The target is a glycerol-3-phosphate dehydrogenase C-terminal domain-containing protein from Pantoea, and the sequence used here may be just one domain of it.

Target sequence: MPIGGGRDFPAPSGQTAWLAQLAQQYSLPLSRVSQLVRRYGSRALPILQIIQQQGEQPLQHHAGYSDLELRYVIEHEQVQQLEDLLVRRTSLAICGELTPSLVAEIAELMADLRGWNSTQRQHHLHSCCASLARQHGLTRLNPTLFQEETRHVSQ

The site spans helices and loops, and its surface is largely polar, with glutamines, acidic side chains and arginines. The binder is a helical minibinder of 63 residues that meets it through helices 1 and 3.

Starting design: MNEYFEYAKRFAEDELKDNPKGLKKFKKLLKKKYEEYLKKGGNPKYAHQAYYELKAEARKLAQ

In silico complex, binder last:
């Protein structure tokens, strides 16, 4: 259930000014700050701090999420399996936005954070795709397609 | 060292564990890109781009 941090939120009449203040304070576009606050409520504040300190980069295969945003979610929002992130902690699966290249990109980010070697990376990716196909009907995320989608040079 | 460079290094050590000549070649490239990162004032956009280029090179060397 999405539960906003009502204590830290201004009344609706003051929310536009508050968002503009955050955008100015953190040197981010108002649209990006609004997006983060909509997703995370008051938990957007620690994410804004990390972005200001380190500089976020949008994902290559989805401009609406970033590397630092997903790192925060993976580390703080009870992400055990790759599926938790794709289905339950982001809107990606629900909005029909998962592609093989996006799943591969996010899997690599999670693998970096968890210290997975090549064998573990493949195991977790295949397990996630099998679960998405079986439990959520996402049969287009075939592991064979990941190799074709994630390589940028002919072999 | 910036986190992206550490991620790329660890990736390459696994990909090239049986190819010491390839790993040596990779480490020369890693050093060059890290020095450029420092010259660019520690620019995170450069680190992000270098990360993908380094991982692509490690995969190429592993072939």
């Amino acid at each position: 259930m999405p539960i906003g941090g009502g204590r830290d939120f201004p009344a609706p009449s003051g929310q536009t000014a508050w968002l503009a203040q955050l955008a100015q304070q953190y040197s981010l576009p108002l649209s990006r700050v609004s997006q983060l606050v909509r997703r995370y409520g008051s938990r957007a504040l620690p994410i804004l701090q990390i972005i200001q300190q380190q500089g976020e980069q949008p994902l290559q295969h989805h401009a609406g999420y970033s590397d630092l945003e997903l790192r925060y979610v993976i580390e703080h929002e009870q992400v055990q399996q790759l599926e938790d992130l794709l289905v339950r902690r982001t809107s990606l699966a629900i909005c029909g936005e998962l592609t093989p290249s996006l799943v591969a990109e996010i899997a690599e980010l999670m693998a970096d954070l968890r210290g997975w070697n090549s064998t573990q990376r493949q195991h977790h990716l295949h397990s996630c795709c099998a679960s998405l196909a079986r439990q959520h009907g996402l049969t287009r995320l075939n592991p064979t397609l990941f190799q074709e989608e994630t390589r940028h040079v002919s072999q | 060292m910036n986190e992206y460079f550490e991620y790329a290094k660890r990736f390459a050590e696994d990909e090239l564990k049986d190819n010491p000549k390839g790993l040596k070649k990779f480490k020369k490239l890693l050093k060059k890109k890290y020095e450029e990162y420092l010259k660019k004032g520690g620019n995170p956009k450069y680190a992000h781009q270098a990360y993908y280029e380094l991982k692509a090179e490690a995969r190429k060397l592993a072939q």

All structures and effects on binding described here are computed, and none has been tested experimentally. Each variant is made from the running best, which at first is the starting design. Mutations are always in the binder, and target residues are identified as such.

How does the variant with E3L and K45F bind compared with the starting design? It is predicted to bind more weakly, so neither mutation is kept. E3 on helix 1 forms a salt bridge with target R71, and K45 on helix 3 rests against target Q57. With both replaced, no reliable pose emerges. Hydrophobic side chains may suit these polar partners poorly, though the two effects cannot be separated.

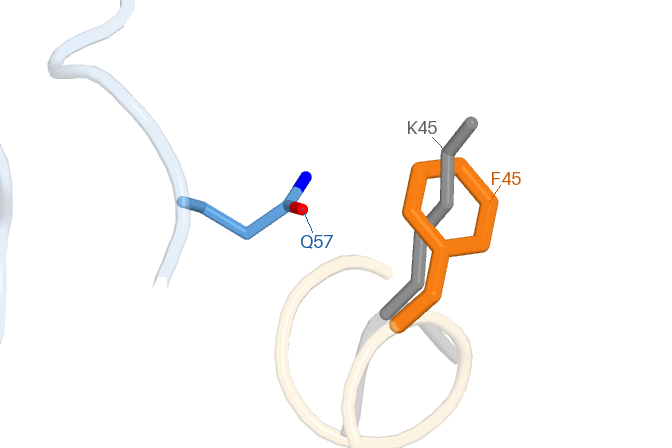
K45F is shown beside target Q57, with the old side chain gray, the new one orange and the target residue blue. Throughout, dashed lines are the polar contacts of just the one model drawn; the text goes by what most predictions agree on, which may be fewer bonds.

Is it true that K17M with G42N would leave binding unaffected? No, predicted binding rises, and this variant becomes the running best. Both positions lie in loops and start without a lasting target contact. M17 now grazes target R151, while N42 still has no partner.

The pose also shifts. Binder Y4 trades its hydrogen bond to target D67 for one to target Q54, K45 settles against target Q53 and Q54, and binder H48 leaves target Q57. The gain may come from this repositioning, but neither mutation can be credited alone.

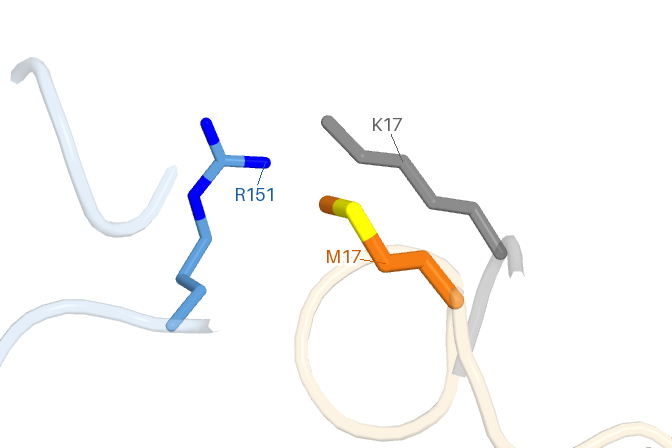
K17M is shown with target R151.

How does D14Y look for binding? Poor; modeled binding deteriorates sharply. D14 on helix 1 lies against target N117 and S118 and hydrogen-bonds to both the backbone and side chain of that serine. With tyrosine, the binder finds no convincing placement. The bulky ring probably cannot reproduce the close hydrogen bonds of a small carboxylate.

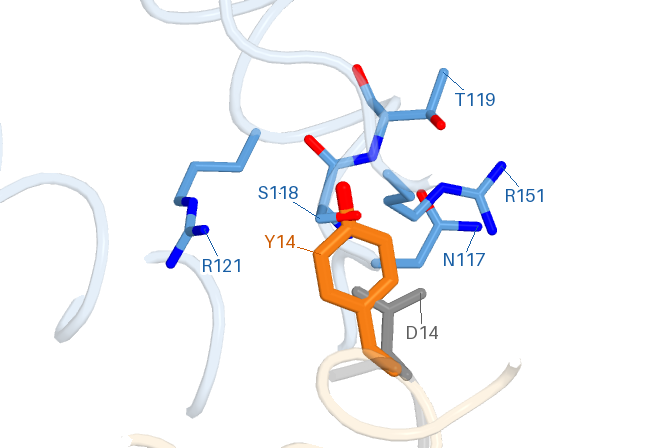
D14Y is shown with target N117, S118, T119, R121 and R151.

What do E15W and H48Y do to the binder's affinity? They lower predicted affinity greatly. E15 on helix 1 forms a salt bridge with target R121. H48 on helix 3 hydrogen-bonds to the backbone of target Q54 and G55 and to target D67, while nestling against target E56 and L68. The variant has no dependable pose. A lost charge pair, a larger ring in histidine's polar niche, or both could be responsible.

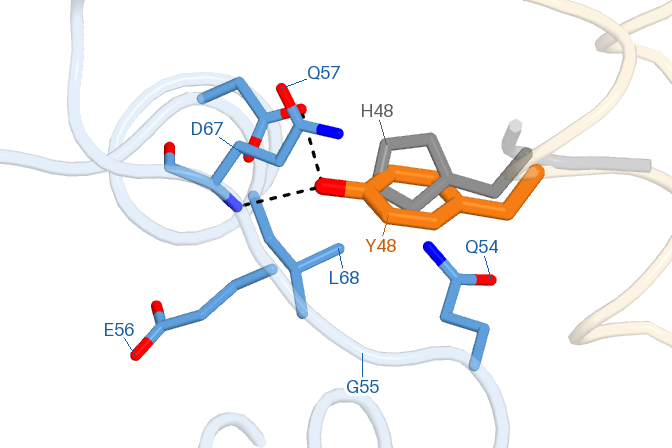
H48Y is shown among target Q54, G55, E56, Q57, D67 and L68.

Y7L with Y51F: keep or toss, binding-wise? Either would do, as predicted binding is about the same, and the running best stays unchanged. Y7 on helix 1 lies against target D112 and L113, whereas leucine only brushes the aspartate. On helix 3, F51 retains tyrosine's packing against target D112 but lacks the hydroxyl that hydrogen-bonds to it. Binder H48 also loses contact with target E56. Neither tyrosine's hydroxyl appears essential.

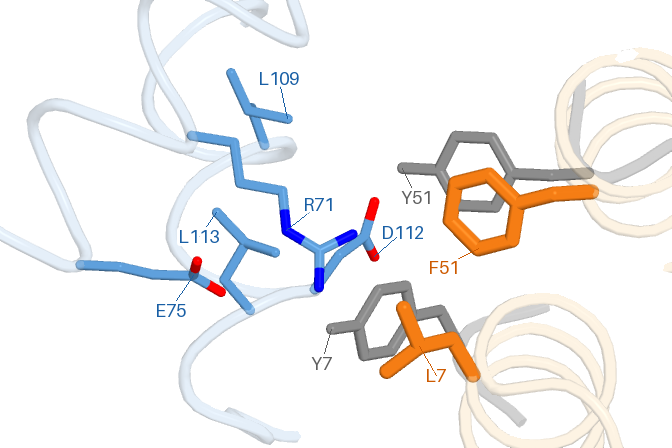
Y7L and Y51F are shown with target R71, E75, L109, D112 and L113.

Relative to the running best, would Y7R with Q49D be expected to raise or lower binding? Lower it, most likely, and by a wide margin. Y7 leans on target D112 and L113, and Q49 on helix 3 just reaches target Q57. After the mutations, the binder cannot be placed with confidence. A new carboxylate could be unwelcome facing a site with several acidic residues, but this pair alone does not reveal which mutation matters.

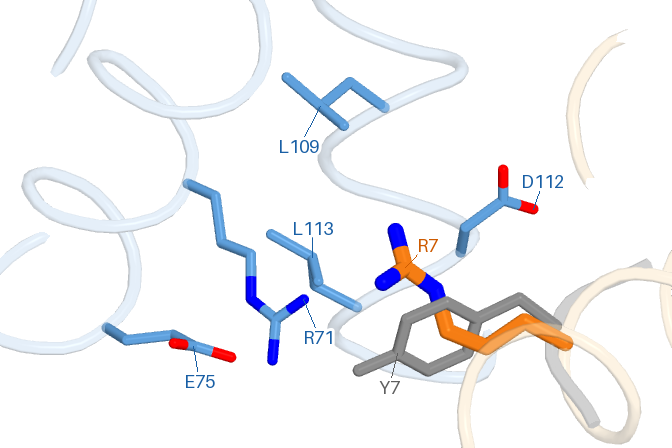
Y7R is shown with target R71, E75, L109, D112 and L113.

How does the variant with Y7R and Y51K bind compared with the running best? It is modeled to bind about as well, and is not carried forward. R7 retains contact with target D112 but sits near the like charge of target R71. K51 replaces tyrosine's hydrogen bond and packing with a salt bridge to target D112, and binder H48 loses its contact with target E56. Gains and losses may roughly cancel.

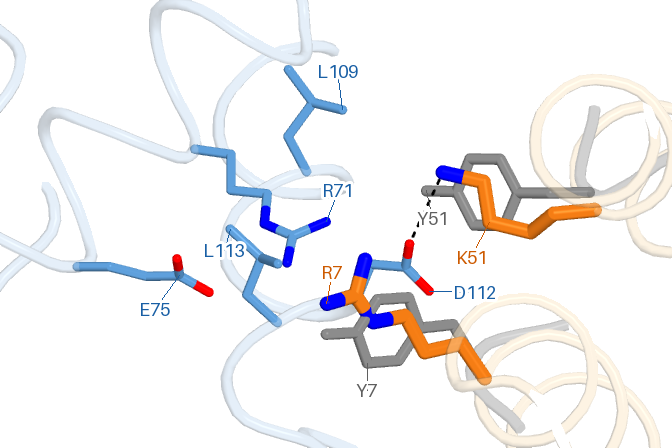
Y7R and Y51K are shown with target R71, E75, L109, D112 and L113.

Is it true that Y4M with Y51V would leave binding unaffected? No, predicted binding drops steeply. Y4 on helix 1 both packs against and hydrogen-bonds to target Q54, and Y51 does the same with target D112. The variant yields no trustworthy pose. Since position 51 tolerates phenylalanine and lysine in other pairs, its lost hydroxyl is an unlikely explanation. Valine's short reach or the loss of Y4 is more plausible.

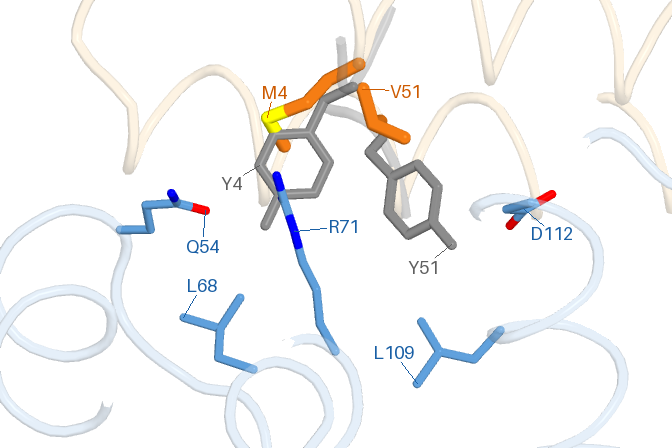
Y4M and Y51V are shown with target Q54, L68, R71, L109 and D112.

How does D14S look for binding? Very poor, with a large fall in computed binding. Aspartate's contacts with target N117 and S118 give way to an uncertain pose. Serine is small and can form hydrogen bonds, but it is shorter and uncharged. Because tyrosine also fares badly, bulk alone cannot explain both results, and the position seems to need the carboxylate's geometry or charge.

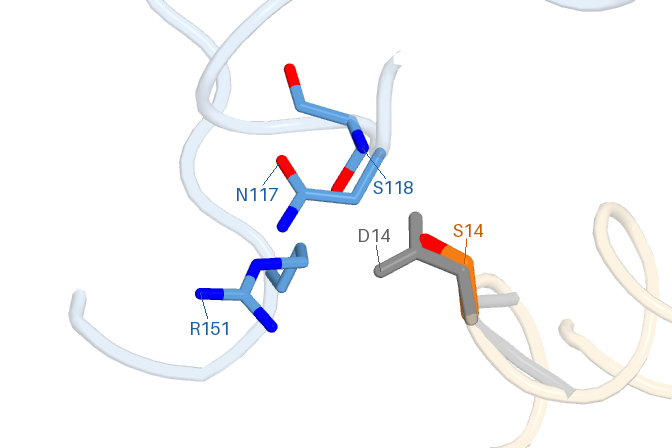
D14S is shown with target N117, S118 and R151.

What do D18N and R59M do to affinity for the target? They reduce it severely in the prediction. D18, in a loop, only skims target H152, while R59 on helix 3 forms a salt bridge with target E108. No clear binding arrangement survives the mutations. Methionine cannot pair with the glutamate's charge, making R59M the likelier cause, although D18N is not ruled out.

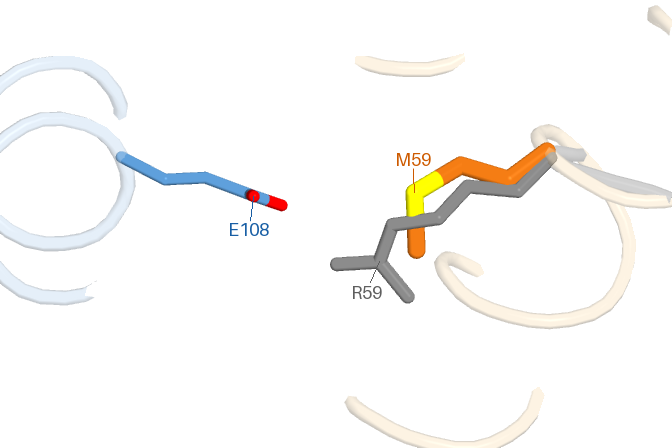
R59M is shown with target E108.

H48K with R59K: keep or toss? Toss; predicted binding is far worse, and the pose is unresolved. Lysine could in principle preserve the salt bridge from position 59 to target E108. At position 48, however, a flexible chain ending in one amine seems a poor substitute for a ring that links target D67 with the backbone of target Q54 and G55.

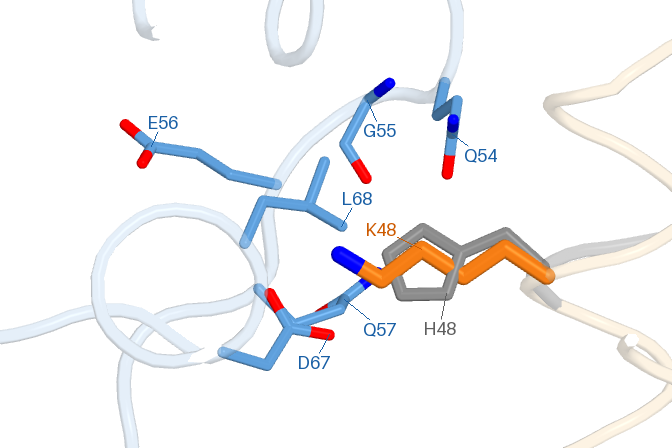
H48K is shown among target Q54, G55, E56, Q57, D67 and L68.

Would Y7R on its own be expected to raise or lower binding? Raise it, most likely, and it joins K17M and G42N in the running best. Where tyrosine lies against target D112 and L113, arginine rests on the leucine and approaches target R71. Binder Y51 also stops packing against target D112.

These contacts do not explain the gain, though a positive charge may suit the acidic surroundings. In hindsight, the result suggests that Q49D drives the loss in one earlier pairing and that Y51K offsets the benefit in the other.

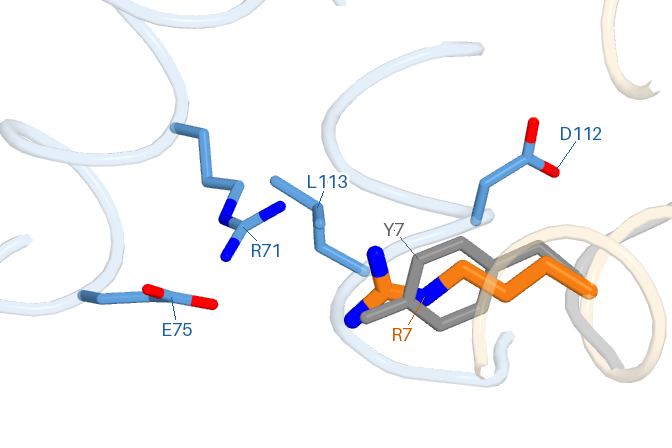
Y7R is shown with target R71, E75, D112 and L113.

How does the variant with L30F and R59K bind compared with the running best? It is predicted to bind more tightly, and both mutations are carried forward. Position 30 on helix 2 has no persistent target contact before or after, and K59 keeps arginine's salt bridge to target E108. Phenylalanine might improve the binder's internal packing, but the contacts leave the cause open. Lysine's acceptability at 59 does point to H48K as the problem in the earlier pair.

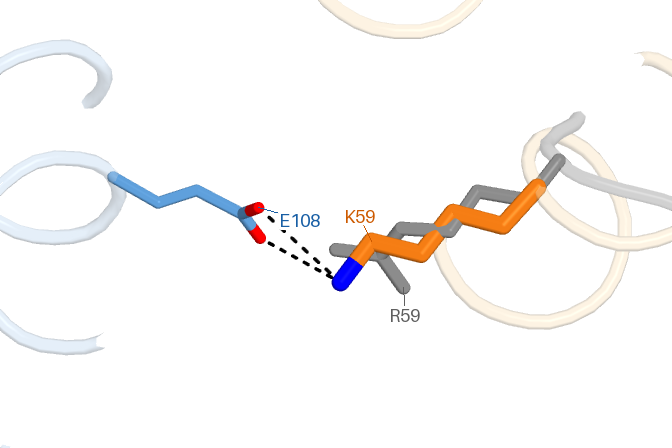
R59K is shown with target E108.

Is it true that K55P would leave binding unaffected? No, modeled binding falls drastically. K55 on helix 3 lies along target E108 and forms salt bridges with both target E108 and D112. With proline there is no credible pose. Proline removes the charge and lacks the backbone NH needed for helical hydrogen bonding, so both the contacts and the helix may suffer.

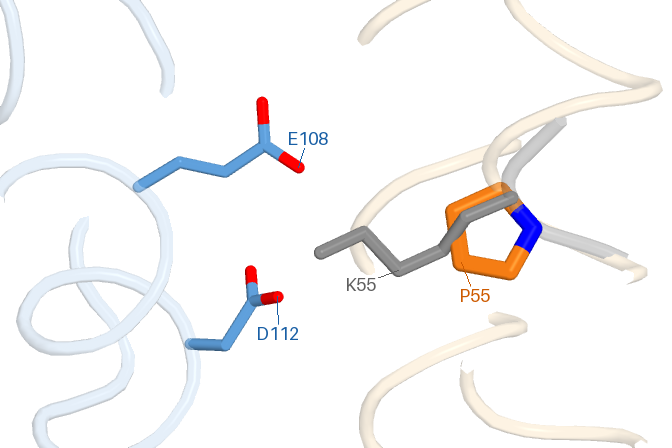
K55P is shown with target E108 and D112.

How do K45R and K59P look for binding? Poor; predicted binding weakens greatly. K45 lies against target Q53, Q54 and G55, whereas R45 packs against and hydrogen-bonds to target Q57. P59 loses the salt bridge to target E108 and finds no other steady partner. Binder F11 and K55 also stop packing against target E108, and E15 loses its salt bridge to target R121. Such widespread losses would fit proline distorting helix 3, though K45R may contribute.

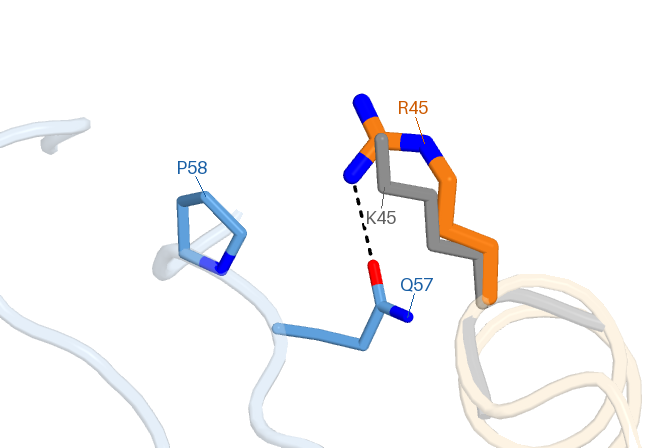
K45R is shown with target Q57 and P58.

What does A58V do to the binder's affinity? Nothing meaningful; computed affinity holds steady, and alanine stays. Although position 58 is on helix 3 beside K59, neither alanine nor valine makes a consistent target contact there. The extra bulk appears to be accommodated without benefit.

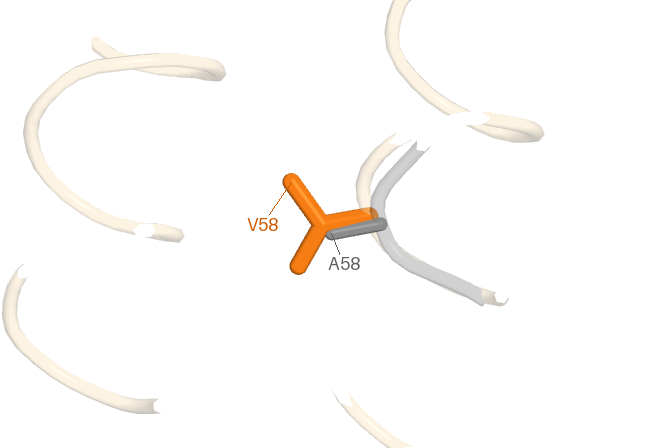
A58V is shown with no target residue close enough to be drawn.

E15V: keep or toss, binding-wise? Either, since predicted binding is essentially unaffected, and the running best retains glutamate. The mutation exchanges helix 1's salt bridge to target R121 for a glancing contact with target S118. That bridge therefore seems dispensable, so the earlier loss with E15W and H48Y more likely reflects the histidine's replacement or tryptophan's bulk.

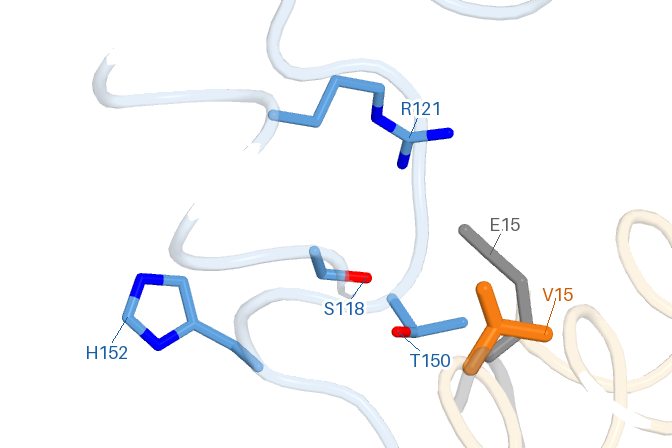
E15V is shown with target S118, R121, T150 and H152.

The best design overall carries Y7R, K17M, L30F, G42N and R59K. It is predicted to bind far better than the starting design, and its interface is modeled with confidence.

Final design: MNEYFERAKRFAEDELMDNPKGLKKFKKLFKKKYEEYLKKGNNPKYAHQAYYELKAEAKKLAQ

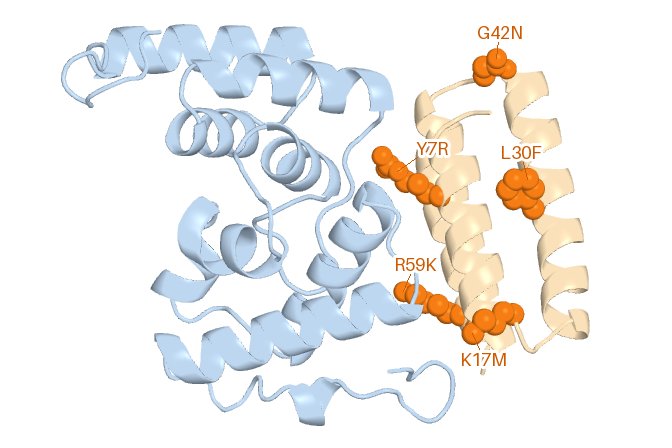
The final complex is shown with the target pale blue, the binder pale orange and the side chains that differ from the start as orange spheres.

For this target, the predictions favor well-placed polar groups, with positive charges facing the acidic patch. The clearest requirement is aspartate at binder position 14, against target N117 and S118. Lysine at 55 and lysine or arginine at 59 pair with target E108, and K55 also reaches target D112. Arginine is favored over tyrosine at 7. Paired mutations suggest, less directly, keeping histidine at 48 for its hydrogen-bond network, tyrosine at 4 against target Q54, and a side chain at 51 long enough to reach target D112.

Binder E3, R10, F11, K45 and Y52 also line the final interface, though none is tested alone, while positions 15 and 58 tolerate valine. Positions with little target contact deserve attention too, since the loop pair M17 and N42 improves predicted binding. The predictions argue against proline in helix 3, replacing D14 or H48, making positions 3 and 45 both hydrophobic, and probably against adding an acid at 49 or removing the positive charge at 59.